# Mutating a nanobody against a Streptomyces PE domain

The target is a PE domain-containing protein from Streptomyces, possibly just one domain of it: MSDIEALLEELRSLPATRASSARDIEALLAGVKSAAGRWADVLYEIHESAQGLVGPRAEAALEVAFRRAEESYVELEIALSDCVRPPGR

The starting binder is a 121-residue nanobody: QVQLQESGGGLVQPGGSLRLSCAASGRTFNRRPMSWFRQAPGKEREFVATAFLSVDTTFYADSVQGRFTVSRDNAKNTVYLQMNSLKPEDTAVYYCAISRGLDFDSGYAYWGQGTQVTVSS

Backbone model:
């Protein structure tokens, strides 16, 4: 399964219902985090494949796009980790 | 293929410090997160720390938070684990690993051979 096909499957499996509880948010974040990781993997492969095939401005922009996707994934991982902690620990 | 080589293990007294290194060969893994795991005798392998390619954010197991620091040199495809305030319970074989993808749930594609860390008087 290609990275793009894997991403599509992750997106199709997301809950359709708007979140109205902490449990709903946790489930949505888990799915969105997984999809964000897949998207970053797609950008990683594009950046790797484009090296030597595009100009230096395009290479730099693709590197930034991947870096921002990685940053997005990391923040989603942090958000999910915080959701699973009990209130008042 | 991709090969990972850990180094820097050894015998150290409680309260001491060690710095582990893990060098990776191969171009495609230089964009994947690199992680440290450890396995004590008779126990399951456990997560220790992860460093990402582009972000400064790091993740640590609760048992090492505040004592261990993971860092990465992307130009050398090398990850480091600075271990301070070492305790006897840190005794283990330490492994580095390269993630299969960005998501932690994707698992790990490559593992090193391991380096022994022993914390004892």
């Amino acid at each position: 399964m290609s990275d793009i096909e894997a991403l599509l499957e992750e997106l199709r499996s997301l809950p359709a219902t708007r979140a109205s509880s902490a449990r709903d948010i946790e489930a949505l974040l888990a799915g969105v985090k997984s999809a964000a990781g897949r998207w970053a993997d797609v950008l990683y492969e594009i950046h790797e494949s484009a090296q030597g095939l595009v100009g230096p401005r395009a290479e730099a922009a693709l590197e930034v796009a991947f870096r921002r996707a990685e940053e997005s994934y990391v923040e989603l991982e942090i958000a999910l980790s915080d959701c699973v902690r009990p209130p008042g620990r | 293929q991709v090969q990972l080589q850990e180094s820097g293990g050894g015998l150290v007294q409680p309260g001491g410090s060690l710095r582990l290194s893990c060098a990776a060969s191969g171009r495609t893994f230089n964009r994947r997160p690199m992680s440290w795991f450890r396995q004590a005798p008779g126990k399951e392998r456990e997560f220790v720390a992860t460093a990402f390619l582009s972000v400064d954010t790091t993740f640590y197991a609760d048992s090492v938070q505040g004592r261990f620091t993971v860092s990465r040199d992307n130009a050398k495809n090398t990850v480091y684990l600075q271990m301070n305030s070492l305790k006897p319970e840190d005794t283990a074989v330490y492994y580095c690993a390269i993630s299969r993808g960005l998501d932690f749930d994707s698992g790990y594609a490559y593992w090193g051979q391991g380096t022994q860390v022993t914390v004892s008087s």

The site is almost entirely helical. One stretch of the target contributes Lys33, Ser34, Gly37, Asp41 and Tyr44, and another runs from Glu63 to Ile78, with Glu70, Tyr73, Val74 and Glu77 along the way. The nanobody's CDR1 loop sits near Tyr44, CDR2 lies along the second stretch, and CDR3 touches both. Residues are numbered sequentially along each chain, without an antibody numbering scheme.

All structures and outcomes here come from computation, and no affinity has been measured. A script picks the mutations, and each mutant is compared with the parent, meaning the best design so far.

## 1. Asp103Trp

Asp103Trp, in CDR3, is expected to reduce affinity. The parent's aspartate forms a salt bridge with the target's Lys33, hydrogen bonds to Ser34 and Tyr73, and rests against Tyr73. Tryptophan is bulky and uncharged, so it probably cannot take over this polar role. The mutant has no reliable modelled pose, and the parent stays.

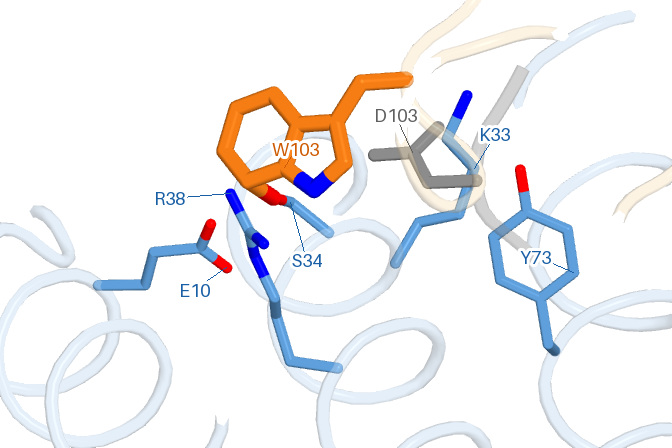
Asp103Trp near the target's Lys33, Ser34 and Tyr73, with the old side chain in gray, the new one in orange and target residues in blue. In every panel, a dashed line is a polar contact in that particular model; the text goes by what most predictions agree on, which may be fewer bonds.

## 2. Leu53Phe

With Leu53Phe in CDR2, computed binding goes up. Leucine only grazes the target's Glu70, whereas the phenylalanine makes a backbone hydrogen bond to it. Elsewhere, the binder's Asp103 settles against Ser34, and its Arg32 loses a salt bridge to Glu45. Since the new bond involves the backbone, the ring may help indirectly by positioning the loop. This mutant becomes the parent.

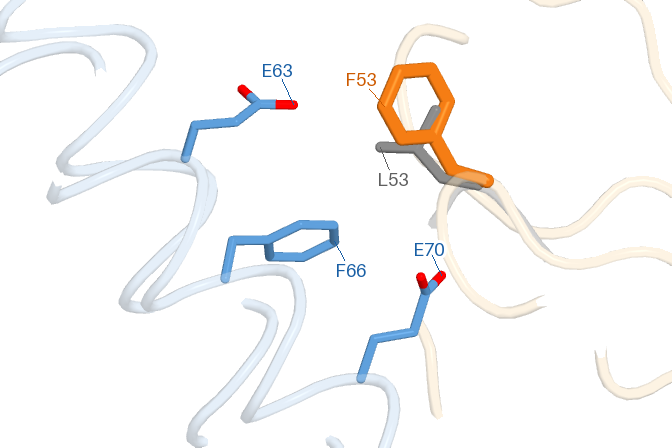
Leu53Phe beside the target's Glu63, Phe66 and Glu70.

## 3. Arg31Asp/Thr57Tyr

Pairing Arg31Asp in CDR1 with Thr57Tyr in CDR2 is expected to reduce affinity sharply. In the parent, Arg31 lies against the target's Tyr44 and Phe66 and forms a salt bridge with Glu63, while Thr57 touches Val74. An aspartate could repel Glu63, and a tyrosine could crowd Val74. With no trustworthy pose and two changes at once, their effects cannot be separated. Both are dropped.

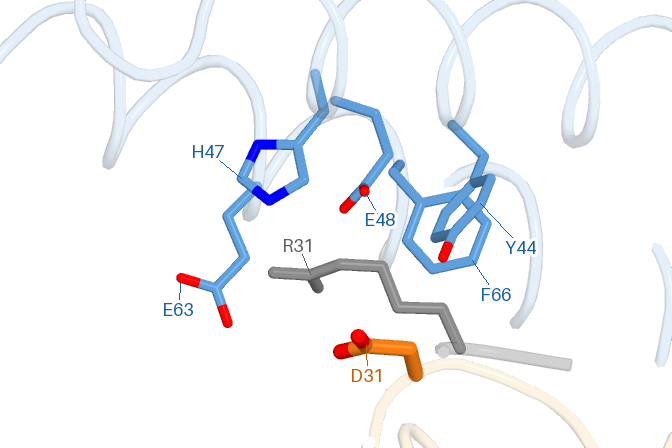
Arg31Asp near the target's Tyr44, Glu63 and Phe66.

## 4. Phe53Ala/Leu102Phe

Computed binding goes down for Phe53Ala/Leu102Phe. Alanine at 53 gives up the backbone hydrogen bond to the target's Glu70. In CDR3, Leu102 sits against Gly37, Glu70 and Tyr73, with a backbone hydrogen bond to Asp41. Phenylalanine keeps that bond and reaches Ala40 and Phe66, but loses Tyr73. Either mutation could be responsible, and neither is kept.

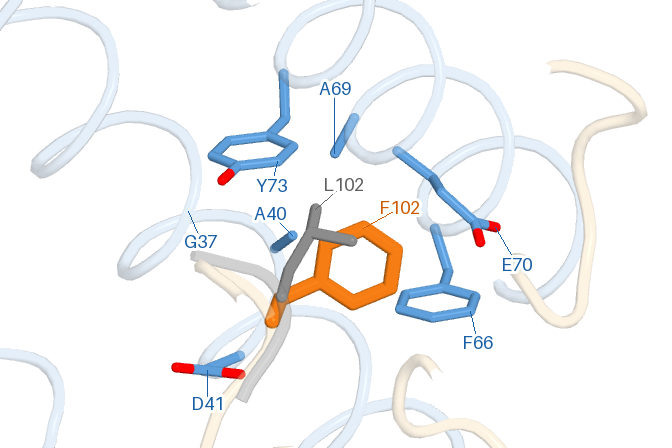
Leu102Phe among the target's Gly37, Ala40, Phe66, Glu70 and Tyr73.

## 5. Leu102Tyr

On its own, Leu102Tyr is expected to reduce affinity. Locally the tyrosine looks productive: it keeps leucine's contacts, reaches the target's Ala40 and Phe66, and adds hydrogen bonds with Glu70 and Tyr73.

However, the binder's Asp103 loses its salt bridge to Lys33 and its hydrogen bond to Ser34, and Phe53 loses its bond to Glu70. A large ring here seems to push other residues out of place. The parent is unchanged.

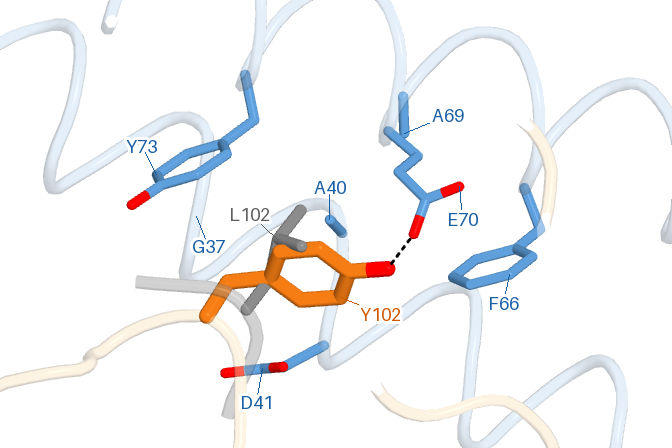
Leu102Tyr with the target's Gly37, Asp41, Phe66, Glu70 and Tyr73.

## 6. Asn30Arg/Phe53Tyr

Asn30Arg/Phe53Tyr leaves computed binding about the same. In CDR1, Asn30 only brushes the target's Tyr44, while the arginine forms a backbone hydrogen bond to it, and the neighboring Arg31 gains a hydrogen bond to His47. Tyrosine at 53 preserves the backbone bond to Glu70. Either ring appears acceptable there, although opposing effects could be cancelling out. The pair is not carried forward.

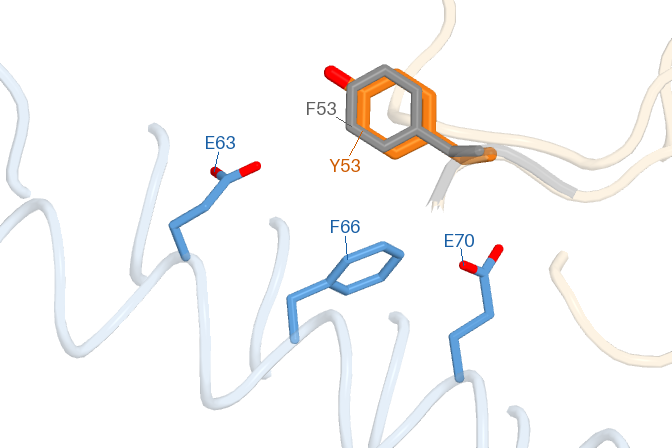
Phe53Tyr beside the target's Glu63, Phe66 and Glu70.

## 7. Asn30Thr

Predicted affinity hardly moves with Asn30Thr. Asparagine skims the target's Tyr44, and threonine makes similarly faint contact with Tyr44 and Glu48. Together with the previous mutant, this suggests a peripheral position where the side chain matters little. Asn30 stays.

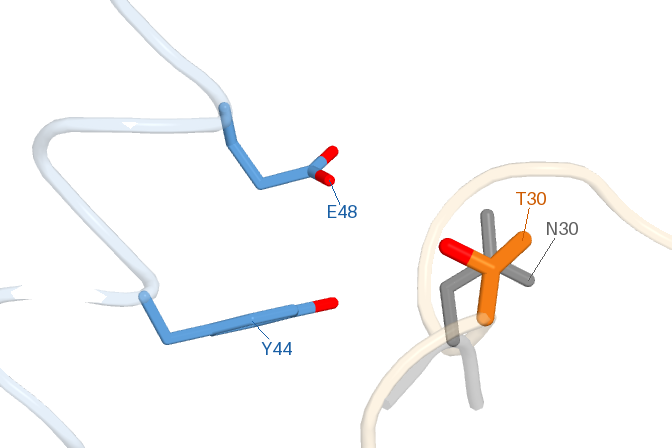
Asn30Thr near the target's Tyr44 and Glu48.

## 8. Asp105Thr

Asp105Thr, in CDR3, is expected to enhance affinity. A salt bridge to the target's Lys33 becomes a hydrogen bond. Around it, the binder's Phe59 gains contact with Val74, Leu102 with Ala40, and Phe104 with Tyr73. In exchange, Asp103 leaves Ser34 and Phe104 loses its backbone hydrogen bond to Tyr73.

Asp103 already pairs with Lys33, so a second acid may add little on this largely acidic surface. A small neutral residue may let the loop pack better. This is the new parent.

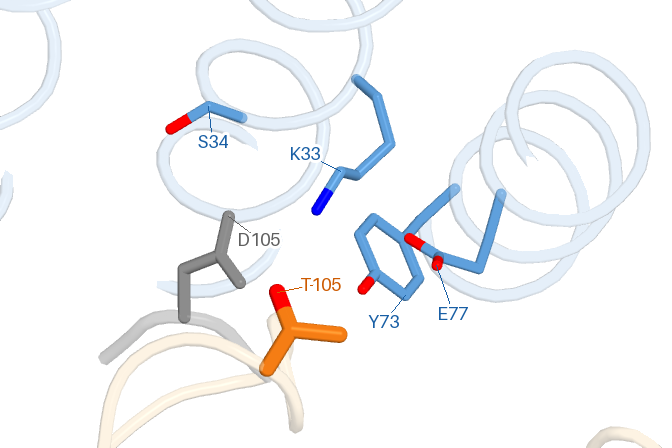
Asp105Thr near the target's Lys33, Tyr73 and Glu77.

## 9. Phe52Tyr

Computed binding goes down steeply with Phe52Tyr in CDR2. Phenylalanine nestles against the target's Glu70, Tyr73 and Val74, and tyrosine loses the Tyr73 contact. The binder's Asp103 also loses its salt bridge to Lys33 and hydrogen bond to Tyr73. New hydrogen bonds from Asp103 to Ser34 and from the binder's Ser106 to Arg38 do not appear to compensate. The added hydroxyl probably fits poorly in a snug, nonpolar spot, and Phe52 is retained.

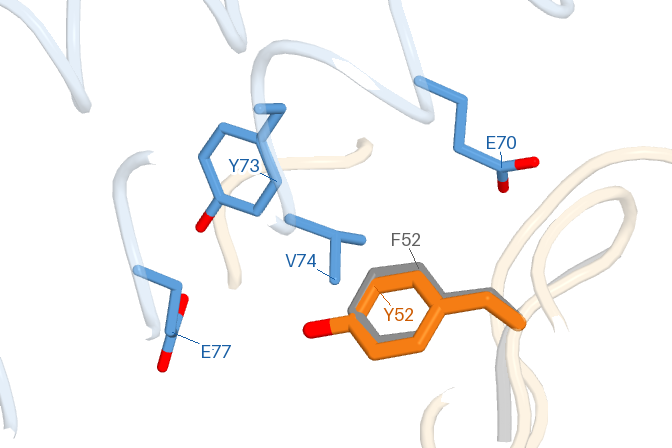
Phe52Tyr against the target's Glu70, Tyr73 and Val74.

## 10. Arg31Glu

Arg31Glu is expected to reduce affinity greatly. The arginine's salt bridge with the target's Glu63 cannot survive a charge reversal, and glutamate is less suited to lying along Tyr44 and Phe66. No dependable pose emerges, so repulsion remains an inference. Still, this single change shows that an acid at 31 is enough for a large predicted loss, consistent with mutant 3. Arg31 remains.

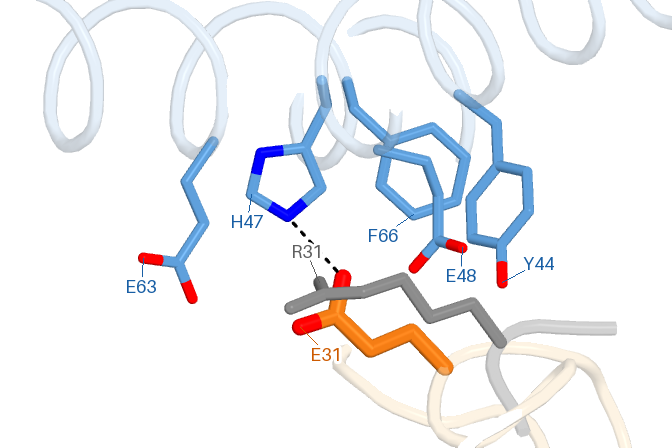
Arg31Glu near the target's Tyr44, Glu63 and Phe66.

## 11. Phe52Asn/Phe104Met

For Phe52Asn/Phe104Met, computed binding goes down a long way. In the parent, Phe52 covers the target's Glu70, Tyr73 and Val74, while Phe104 in CDR3 leans on Tyr73 and Glu77. Removing both rings plausibly strips away much of the packing around Tyr73. The mutant cannot be placed with confidence, and the loss cannot be assigned to either change. Both phenylalanines stay.

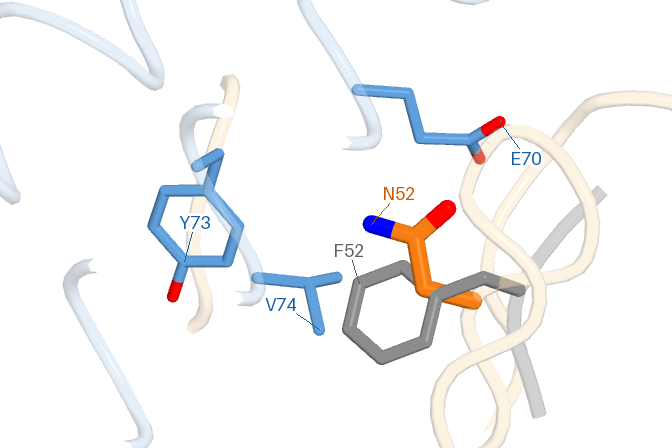
Phe52Asn, with the mutant laid onto the parent's pose, by the target's Glu70, Tyr73 and Val74.

## 12. Thr105Tyr

A large drop in affinity is predicted for Thr105Tyr. Threonine hydrogen bonds to the target's Lys33, but tyrosine makes only glancing contact with Lys33 and Glu77. The binder's Phe59 also comes away from Val74, and Phe104 from Tyr73, undoing contacts that arrived with Thr105. Removing the original charge is evidently not enough, and the residue probably needs to be small as well. The parent keeps threonine.

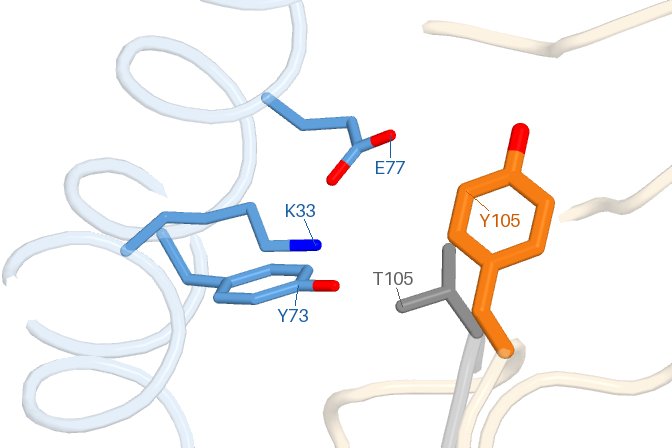
Thr105Tyr near the target's Lys33, Tyr73 and Glu77.

## 13. Leu102Val/Phe104Tyr

Together, Leu102Val and Phe104Tyr are expected to enhance affinity. Valine keeps leucine's contacts with the target's Gly37, Ala40 and Tyr73 and the backbone hydrogen bond to Asp41, while trading Glu70 for Phe66. Tyrosine at 104 still rests on Tyr73 and Glu77, and adds a hydrogen bond to Glu77. The binder's Asp103 is also no longer close to the like charge of Glu77.

A compact residue at 102 and a hydrogen bond donor at 104 both make chemical sense, but neither is tested alone. The pair enters the parent.

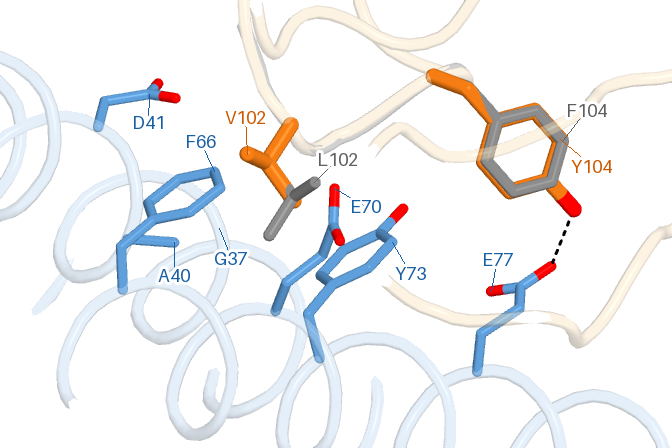
Leu102Val/Phe104Tyr with the target's Gly37, Ala40, Phe66, Tyr73 and Glu77.

## 14. Phe59Leu/Asp103Leu

Phe59Leu/Asp103Leu makes computed binding go down sharply. The parent's Phe59, in CDR2, spans the target's Val74, Glu77 and Ile78, and leucine may cover less of that patch. Leucine at 103 can form neither the salt bridge to Lys33 nor the side-chain hydrogen bond to Tyr73. The pose is too uncertain to read, and the cost of Phe59Leu alone is unknown. Neither mutation is adopted.

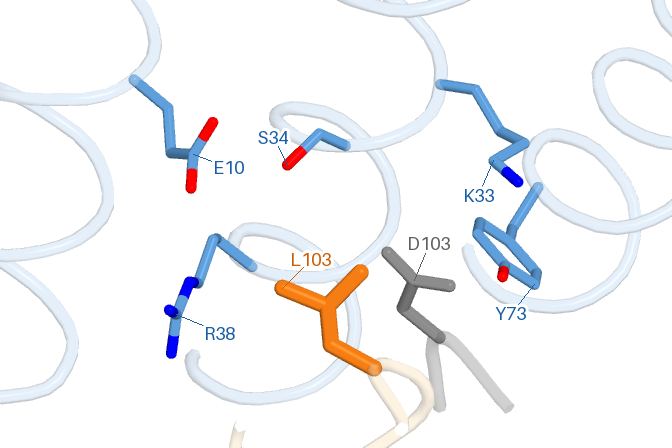
Asp103Leu near the target's Lys33, Ser34 and Tyr73.

## 15. Asp103Arg

Asp103Arg is expected to reduce affinity by a wide margin. Arginine loses the salt bridge to the target's Lys33 and the hydrogen bond to Tyr73. It does hydrogen bond to Ser34 and lie against Gly37, Arg38 and Tyr73, but this puts its positive charge beside that of Arg38. The binder's Val55 also loses a backbone bond to Glu70, and Val102 leaves Gly37. As with tryptophan and leucine, the likely lesson is that this basic corner prefers an acid. Asp103 stays.

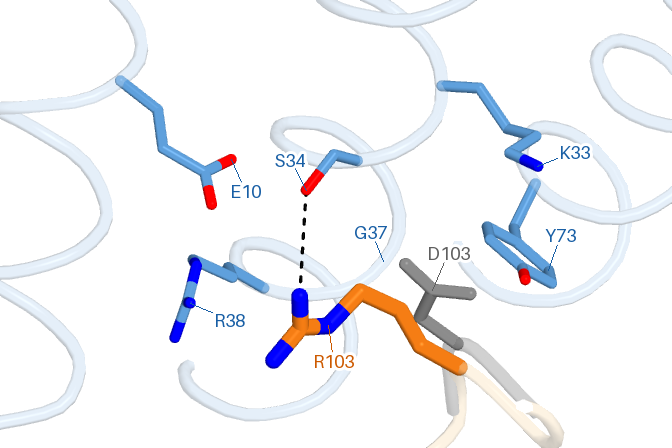
Asp103Arg among the target's Lys33, Ser34, Gly37, Arg38 and Tyr73.

## 16. Arg32Phe

With Arg32Phe in CDR1, computed binding goes down markedly. Arg32 forms a salt bridge with the target's Asp41 and lies against Tyr44. Phenylalanine might pack against a tyrosine, but it has no charge to offer Asp41. That is a plausible cause, though there is no credible pose to confirm it. The mutation is discarded.

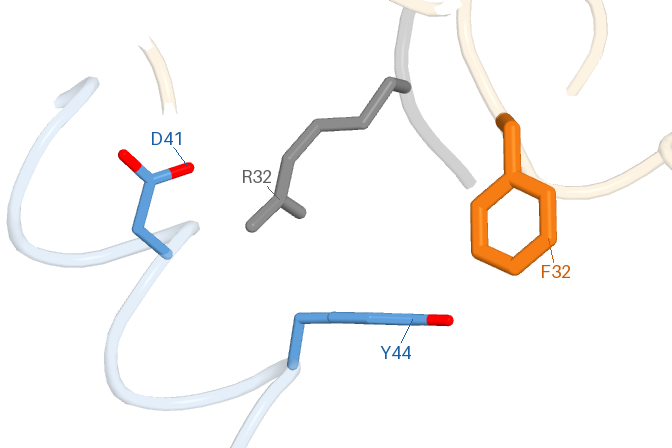
Arg32Phe beside the target's Asp41 and Tyr44.

## The final design

The best design is mutant 13, which carries Leu53Phe, Leu102Val, Phe104Tyr and Asp105Thr. Its interface is modelled with confidence, and its predicted binding is far better than that of the starting nanobody.

Final sequence: QVQLQESGGGLVQPGGSLRLSCAASGRTFNRRPMSWFRQAPGKEREFVATAFFSVDTTFYADSVQGRFTVSRDNAKNTVYLQMNSLKPEDTAVYYCAISRGVDYTSGYAYWGQGTQVTVSS

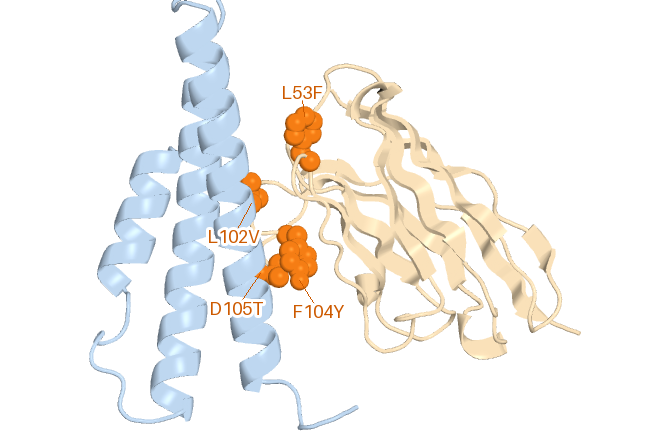
The whole final complex, with the target in pale blue, the binder in pale orange and the side chains that differ from the start as orange spheres.

## What this target wants

The predictions favor charges matched to their local partners. The binder's Arg31 and Arg32 meet the target's Glu63 and Asp41 while packing on Tyr44, and its Asp103 meets Lys33 and Tyr73. Avoid an acid at 31, phenylalanine at 32, and bulky or positive residues at 103.

Along the target's Glu70 to Ile78 stretch, the models favor aromatic packing. Binder position 52 prefers phenylalanine, with even tyrosine predicted to be costly. Phenylalanine also beats leucine at 53, where it accompanies a backbone bond to Glu70. Phe59 and Tyr104 cover the Glu77 end, although the evidence for each comes only from double mutants.

On either side of the binder's Asp103 and Tyr104, the predictions favor compact side chains: valine or leucine at 102, and threonine at 105. Large rings are best avoided at both, since even one that adds contacts of its own can disturb those of its neighbors. Position 30 appears more forgiving.